Scientist: This site on a DUF7736 domain-containing protein from Candidatus Harrisonbacteria mixes greasy side chains with charged ones and exposed backbone. How can a helical minibinder cover the first while pairing with the rest?

The target: MEKKKFHCGDILSIITGRLLSPRRMHGVMDLLHFMTGDNGYGRDIPGASEICANHLLRQFPQLSSYEIEIALLELNKTLMSTPSHSEKKDIVVRWLEKQIKIYGAIFLVSQIPEDEWVEENHKRMIAKKK

The starting binder: SEDDLDELKEEVEDMVDAGDESKNPKLKIKMWKIFLQIMYLIYSNKGPSVNNPELQELLAQFKALLPELEEEDKRQ

Folding the sequences together gives this model.
């Protein structure tokens, strides 16, 4: 079973649906590609991301904590009260640094087992046809 | 070119940041889903052209949401 190191921001991006990765777009793509082993995703990339998010929360249950949800609410409130776009980017960076101090900067992520990935992706395709 | 693609990546990333700041969670989720689809096209081809029709269609959908985000934020 293969494992790979990812930044806390890569993982939180998939879990929260916000662009938090220090590598931005590339970090999100790298994590999804690694976890699924499948560049195709059956053309349902948002659904693939949801499967990955659930698997990440199983691997790292500490990231489903009430404290992260509170931190996200505070992030949203601060961003909504801040008029400057450059200040907003700094606010997000500082917010991520706080999460790193709590949960760690680097996570060793496991791939989704191939049989589990195939099964979950198949169920989503059937559900979409209905 | 590589420079054109890098500029596109930055533009897309700035647009998703605007969506992340939205008071409207439905718009935020919609923009995130479109972002993921754009990201997939950018990374699934060996240096795709910014003129790719599927990419341009997704970009148009993405940009159409920006005025809606600004109007929603002003009302709230």
């Amino acid at each position: 079973m293969e494992k790979k190191k990812f930044h806390c921001g890569d993982i939180l991006s998939i879990i929260t649906g916000r662009l938090l990765s220090p590598r931005r777009m590339h970090g999100v793509m790298d994590l999804l590609h690694f976890m699924t082993g499948d560049n195709g995703y059956g053309r349902d990339i948002p659904g693939a991301s949801e499967i990955c998010a659930n698997h990440l929360l199983r691997q790292f249950p500490q990231l489903s904590s009430y404290e992260i949800e509170i931190a996200l609410l505070e992030l949203n409130k601060t961003l909504m009260s801040t008029p400057s776009h450059s200040e907003k980017k700094d606010i997000v960076v500082r917010w991520l640094e706080k999460q790193i101090k709590i949960y760690g900067a680097i996570f060793l992520v496991s791939q989704i087992p191939e049989d589990e990935w195939v099964e979950e992706n198949h169920k989503r395709m059937i559900a979409k046809k209905k | 070119s590589e420079d054109d693609l890098d500029e596109l990546k930055e533009e897309v990333e700035d647009m998703v940041d605007a969506g992340d700041e939205s008071k409207n969670p439905k718009l935020k989720i919609k923009m995130w889903k479109i972002f993921l689809q754009i990201m997939y096209l950018i990374y699934s081809n060996k240096g795709p052209s910014v003129n790719n029709p599927e990419l341009q269609e997704l970009l148009a959908q993405f940009k159409a949401l920006l005025p809606e985000l600004e109007e929603e934020d002003k009302r709230q």

Colleague: Every structure and verdict here is a prediction, untested by experiment. The binder's first two helices gather around target L19 and M25, with acidic side chains facing target R24, K88 and K89.

Scientist: What do the binder replacements D20E, F35L and L36Q do?

Colleague: The model finds that design far less likely to bind than the start, and cannot place it reliably. D20 originally hydrogen-bonds to the target's R18–L19 stretch, F35 covers target L19 and M25, and L36 meets target I45 and P46. Less nonpolar cover on helix 2 may contribute.

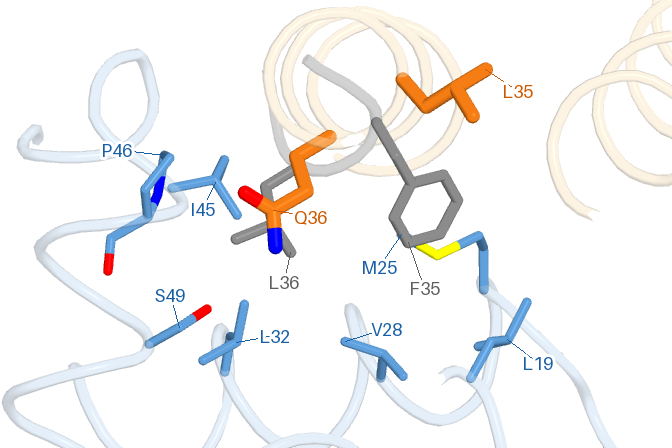
L36Q and F35L near target L19, M25, I45 and P46, with old side chains gray, new ones orange and target residues blue. Here and below, any dashes link polar atoms that lie close in one sampled model; the text goes by what most predictions agree on, which may be fewer bonds.

Scientist: And K23F, L36R and Y40N?

Colleague: Predicted binding is much less likely, with no dependable pose. Loop residue K23 starts against target M80, and Y40 against target Y41 and I45. Putting a charge and a small amide beside I45 could leave that greasy patch poorly covered.

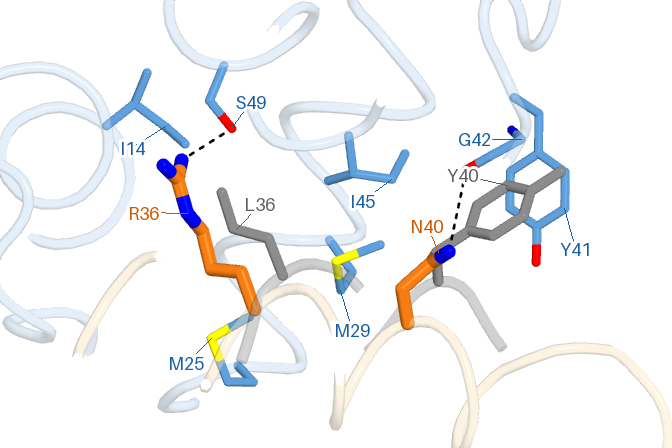
L36R and Y40N near target M29, Y41 and I45.

Scientist: What about D14A, D17Q and K33A?

Colleague: By the model, the chances stay about level. Helix 1 gives up salt bridges from D14 to target K89 and from D17 to target R24. A14 rests on target H85, Q17 only grazes its neighbours, and A33 still meets target P46. Binder E10 picks up K89, perhaps compensating.

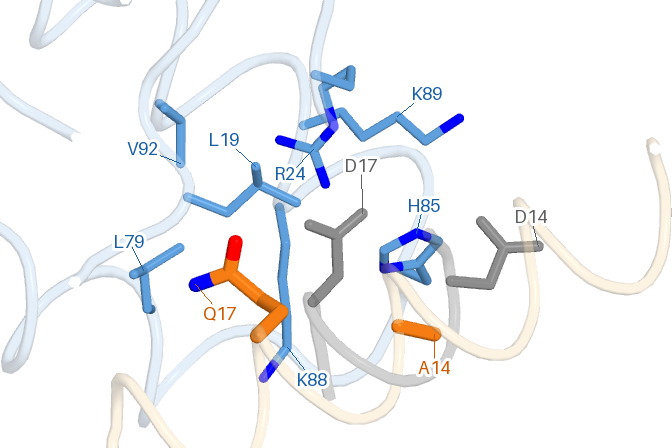
D17Q and D14A near target R24, H85 and K89.

Scientist: How do E13H, K23E and W32F fare?

Colleague: They make binding far less likely, by the model, and leave the pose uncertain. E13 normally pairs with target R24 and hydrogen-bonds to target M25's backbone, while W32 spans target S13, G17, R18 and L19. Losing the acid or shrinking the ring could matter, as could reversing the loop's charge.

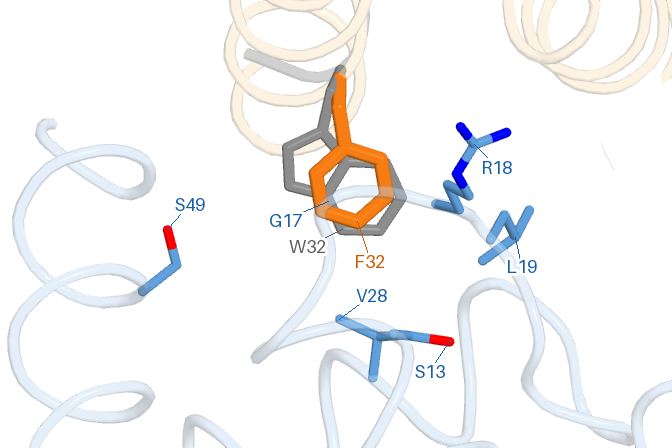
W32F near target S13, G17, R18 and L19.

Scientist: Suppose we take K9N, E13R and D20E.

Colleague: That design is much less likely to bind, by the model, and has no trustworthy placement. Asparagine offers less carbon where K9 leans on target M25, and arginine at 13 would face the positive target R24. D20E further clouds the cause.

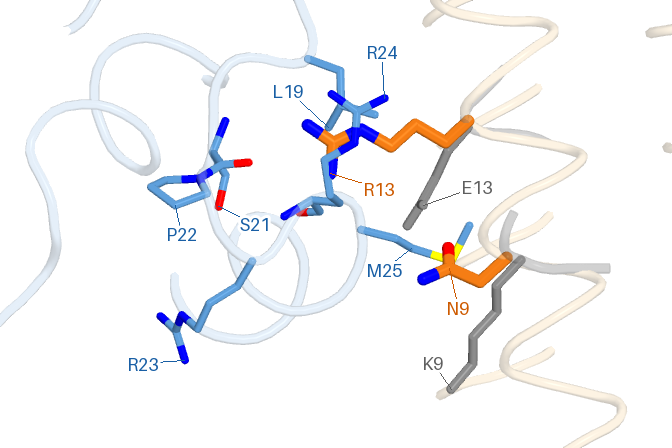
E13R and K9N laid onto the earlier design's pose, near target R24 and M25.

Scientist: What happens with I29K, K33D and M39G on helix 2?

Colleague: The model rates it more likely to bind, making it the best design so far. Position 29, previously without a steady partner, forms a salt bridge with target E50, and D33 keeps the contact with target P46. Glycine surrenders most of M39's packing on target M25, V28 and M29, while binder W32 gains V28. The new charge pair may help, but it is not isolated. All three carry forward.

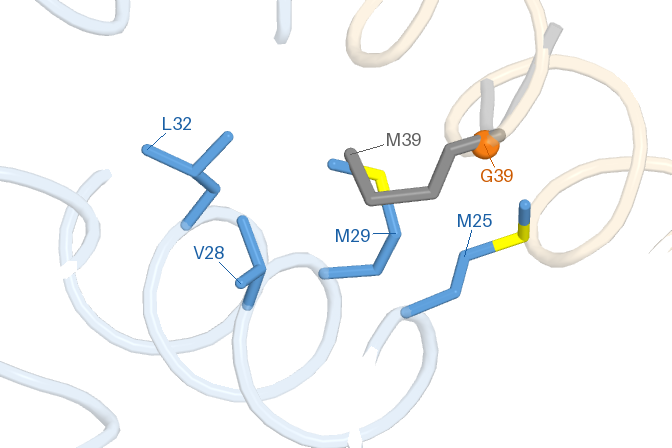
M39G near target M25, V28 and M29.

Scientist: On that background, E13R, K28H and S44I?

Colleague: Binding becomes less likely, by the model. The pose shifts, and R13 sits near the like-charged target K89, without glutamate's bonds to target R24 and M25. Binder D17 loses R24 too. H28 still lies against target R18, and I44 finds no lasting partner. The charge reversal is my main suspect.

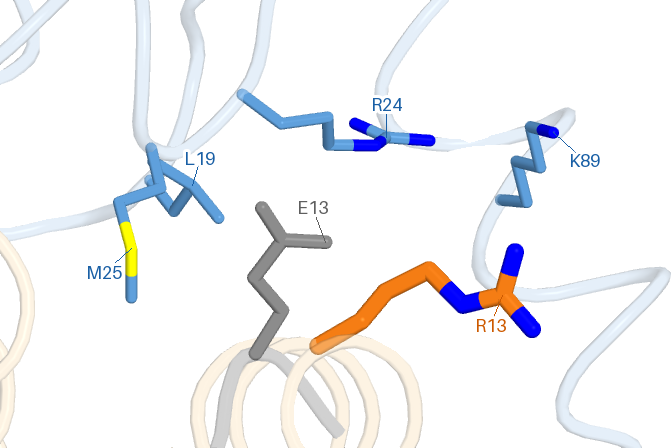
E13R near target L19, R24, M25 and K89.

Scientist: And V16R, G39R and E54W?

Colleague: The modelled likelihood of binding drops sharply, and no convincing pose emerges. The first two put long, charged side chains by nonpolar target residues, L19 for position 16 and M25 and M29 for 39, which probably suits neither. E54, on helix 3, only brushes target R43 beforehand.

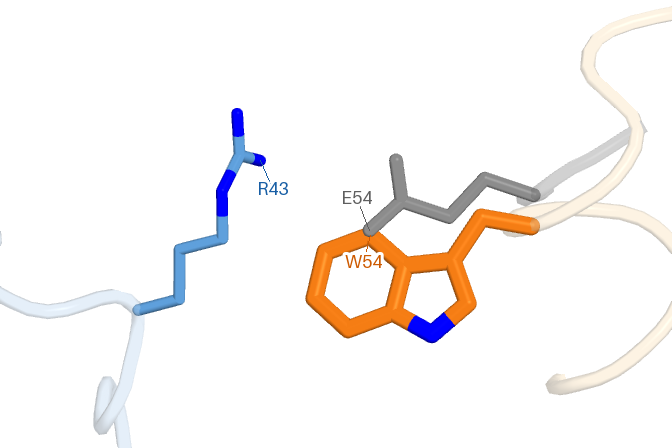
E54W laid onto the earlier design's pose, near target R43.

Scientist: What of K9I, A18E and Y43S?

Colleague: The model sees little difference, so none is kept. I9 meets target M25 as lysine does, and position 18 stays out of contact. S43 gives up tyrosine's packing on target M25 and H26, but retains target M29 and hydrogen-bonds to target H33, possibly an even trade.

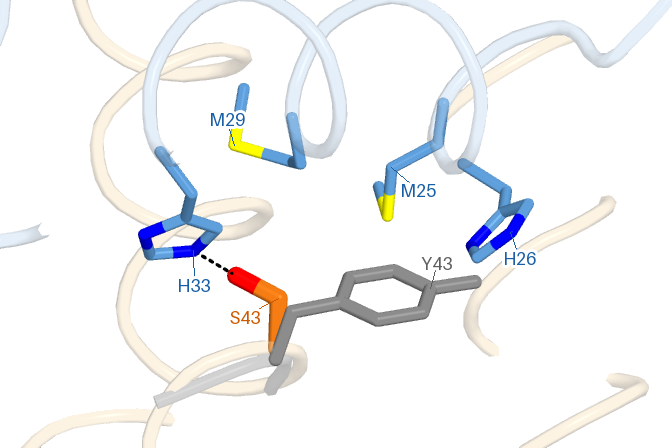
Y43S near target M25, H26, M29 and H33.

Scientist: Then K23Y, W32Y and Y43V?

Colleague: This design is less likely to bind, by the model. Y23 and V43 keep their predecessors' partners. Y32 gains a hydrogen bond to target S13's backbone but lets go of target L19 and V28, suggesting that tryptophan's breadth is worth more than that bond.

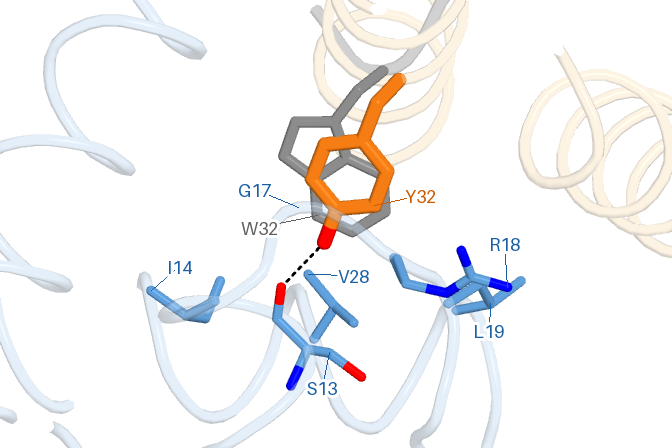
W32Y near target S13, G17, R18, L19 and V28.

Scientist: How about K28S, W32V and L36I?

Colleague: The model makes binding far less likely. S28 leaves target R18, and V32 merely skims target G17. I36 makes only light contacts, like leucine in the best design so far. Much of the cover over the target's G17–L19 loop is gone, a plausible cause.

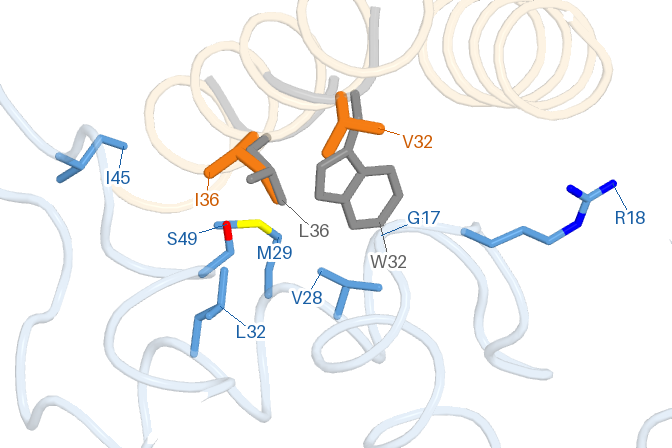
W32V and L36I near target G17, R18, V28 and I45.

Scientist: What follows from D20E, F35M and I42G?

Colleague: A design much less likely to bind, by the model. E20 gains a salt bridge with target R18 but loses aspartate's hydrogen bond to target L19's backbone. M35 keeps phenylalanine's partners, whereas G42 abandons target M25. Binder V16 also leaves L19, and Y43 leaves M25, so the charge pair apparently cannot offset the lost packing.

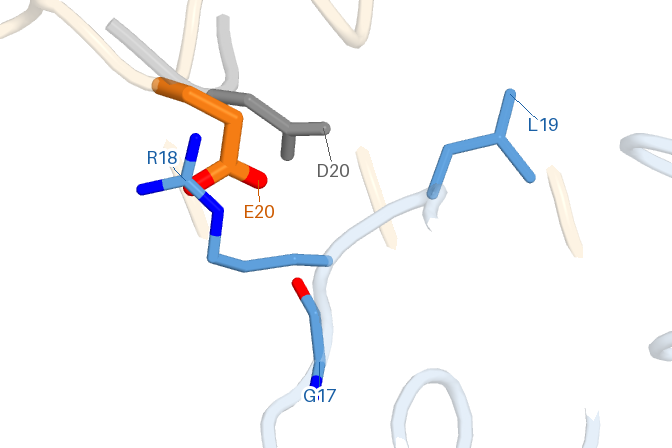
D20E near target G17, R18 and L19.

Scientist: And K9Y, L36Y and Y40W?

Colleague: Binding is predicted to be far less likely, with the pose unresolved. Larger rings arrive where K9 meets target M25 and where L36 and Y40 border target I45. Crowding is conceivable, though there are no contacts to confirm it.

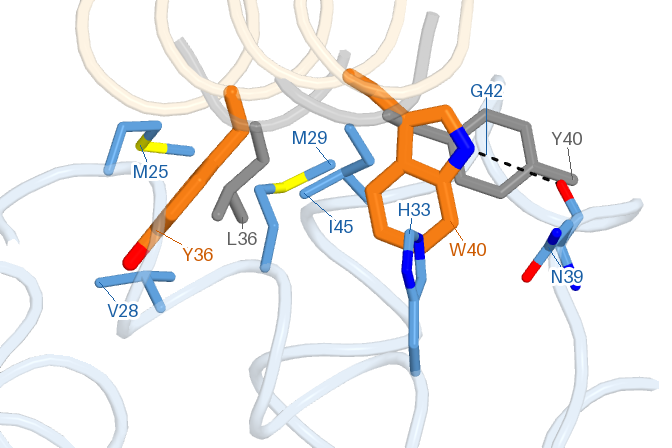
Y40W and L36Y near target M25, M29 and I45.

Scientist: What do E2K, K9I and D20G do on helix 1?

Colleague: They make binding more likely, by the model, and all stay in what is now the best design so far. Position 2 remains out of contact, and I9 still rests on target M25. G20 trades aspartate's side-chain contacts for a hydrogen bond from its own backbone to target R18. Glycine may allow a closer fit. K9I also appears in the earlier, level design, which hints at D20G without isolating it.

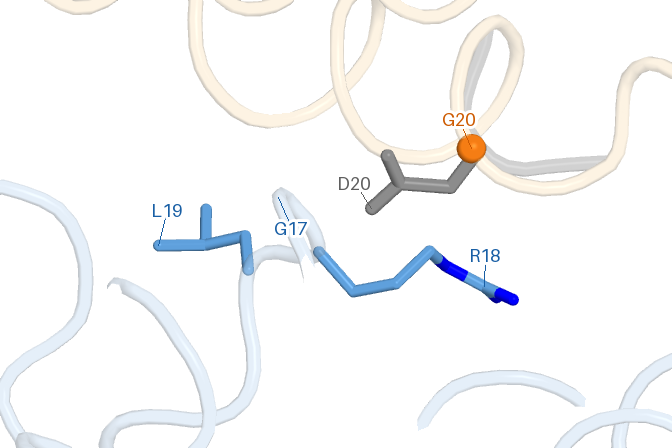
D20G near target G17, R18 and L19.

Scientist: From there, E13D, V16Q and Q37M?

Colleague: It is about as likely to bind, by the model. The shorter D13 keeps the salt bridge to target R24 and the hydrogen bond to target M25's backbone. Q16 still touches target L19, and M37 adds target I45 to its contact with P46, for no evident gain.

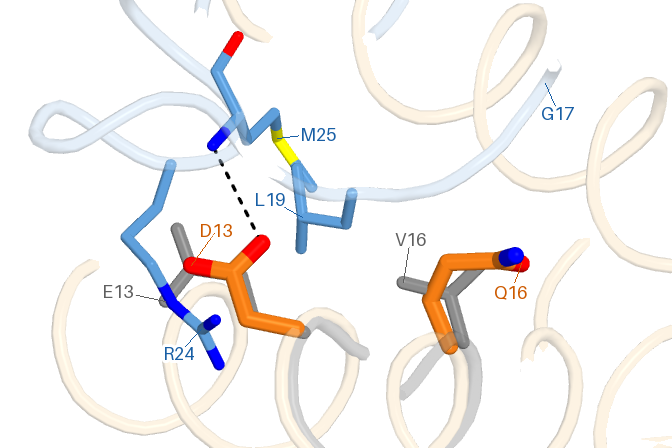
E13D and V16Q near target L19, R24 and M25.

Scientist: And E13D and V16Q with F35Y?

Colleague: Predicted chances are essentially unchanged, so these are not carried forward either. D13 holds target R24 but loses the bond to target M25's backbone. Y35 now bonds there while preserving phenylalanine's packing, so its hydroxyl may be filling in.

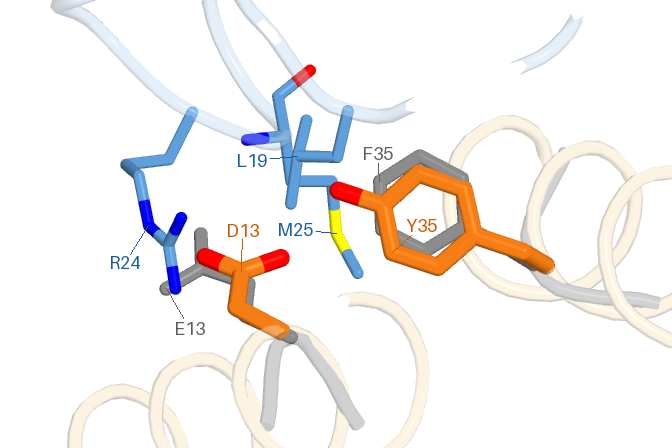
E13D and F35Y near target L19, R24 and M25.

Scientist: What about V16Q, G20P and D33E?

Colleague: The model judges that less likely to bind. Q16 and E33 keep target L19 and P46, respectively, but P20 loses the hydrogen bond to target R18. Binder I9 also leaves target M25, and E21 leaves target K88. Since two level designs contain V16Q, I suspect proline, whose ring restricts the backbone and removes its NH.

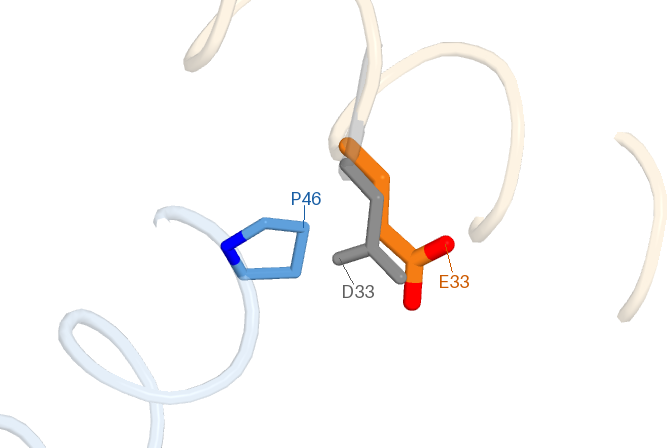
D33E near target P46.

Scientist: Which design comes out best overall?

Colleague: The one carrying E2K, K9I, D20G, I29K, K33D and M39G. By the model, it is far more likely to bind than the start, and its interface is confidently predicted.

Its sequence: SKDDLDELIEEVEDMVDAGGESKNPKLKKKMWDIFLQIGYLIYSNKGPSVNNPELQELLAQFKALLPELEEEDKRQ

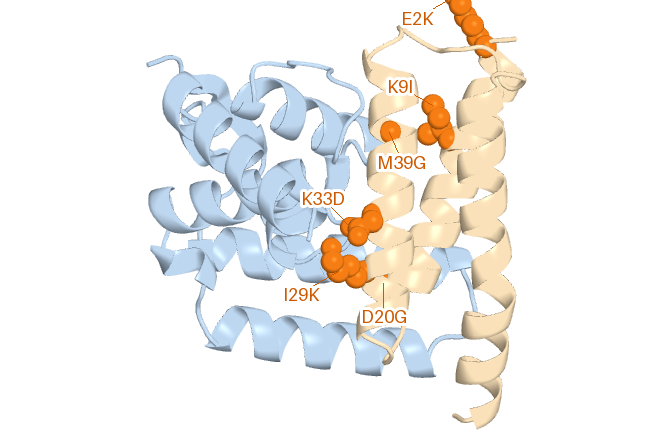
The whole final complex, with the target pale blue, the binder pale orange and side chains that differ from the start as orange spheres.

Scientist: So what does this target want from a binder?

Colleague: The predictions favor nonpolar cover over target L19 and M25, supplied by binder I9, V12, V16, F35 and I42, with glutamine tolerated at 16 and tyrosine at 35. They favor tryptophan at 32 across the target's G17–L19 loop, and an acid at 13 facing target R24. The best design also has glycine at 20 beside target R18, lysine at 29 paired with target E50, and E21 paired with target K88. Binder positions 14, 17 and 43 look more forgiving.

Although the replacements come in groups, the predictions argue against losing the acid at 13, shrinking W32, putting glutamate or proline at 20, and placing arginine by the greasy patch. L36 and Y40, near target I45, are best left alone, since every design that changes either is far less likely to bind, by the model.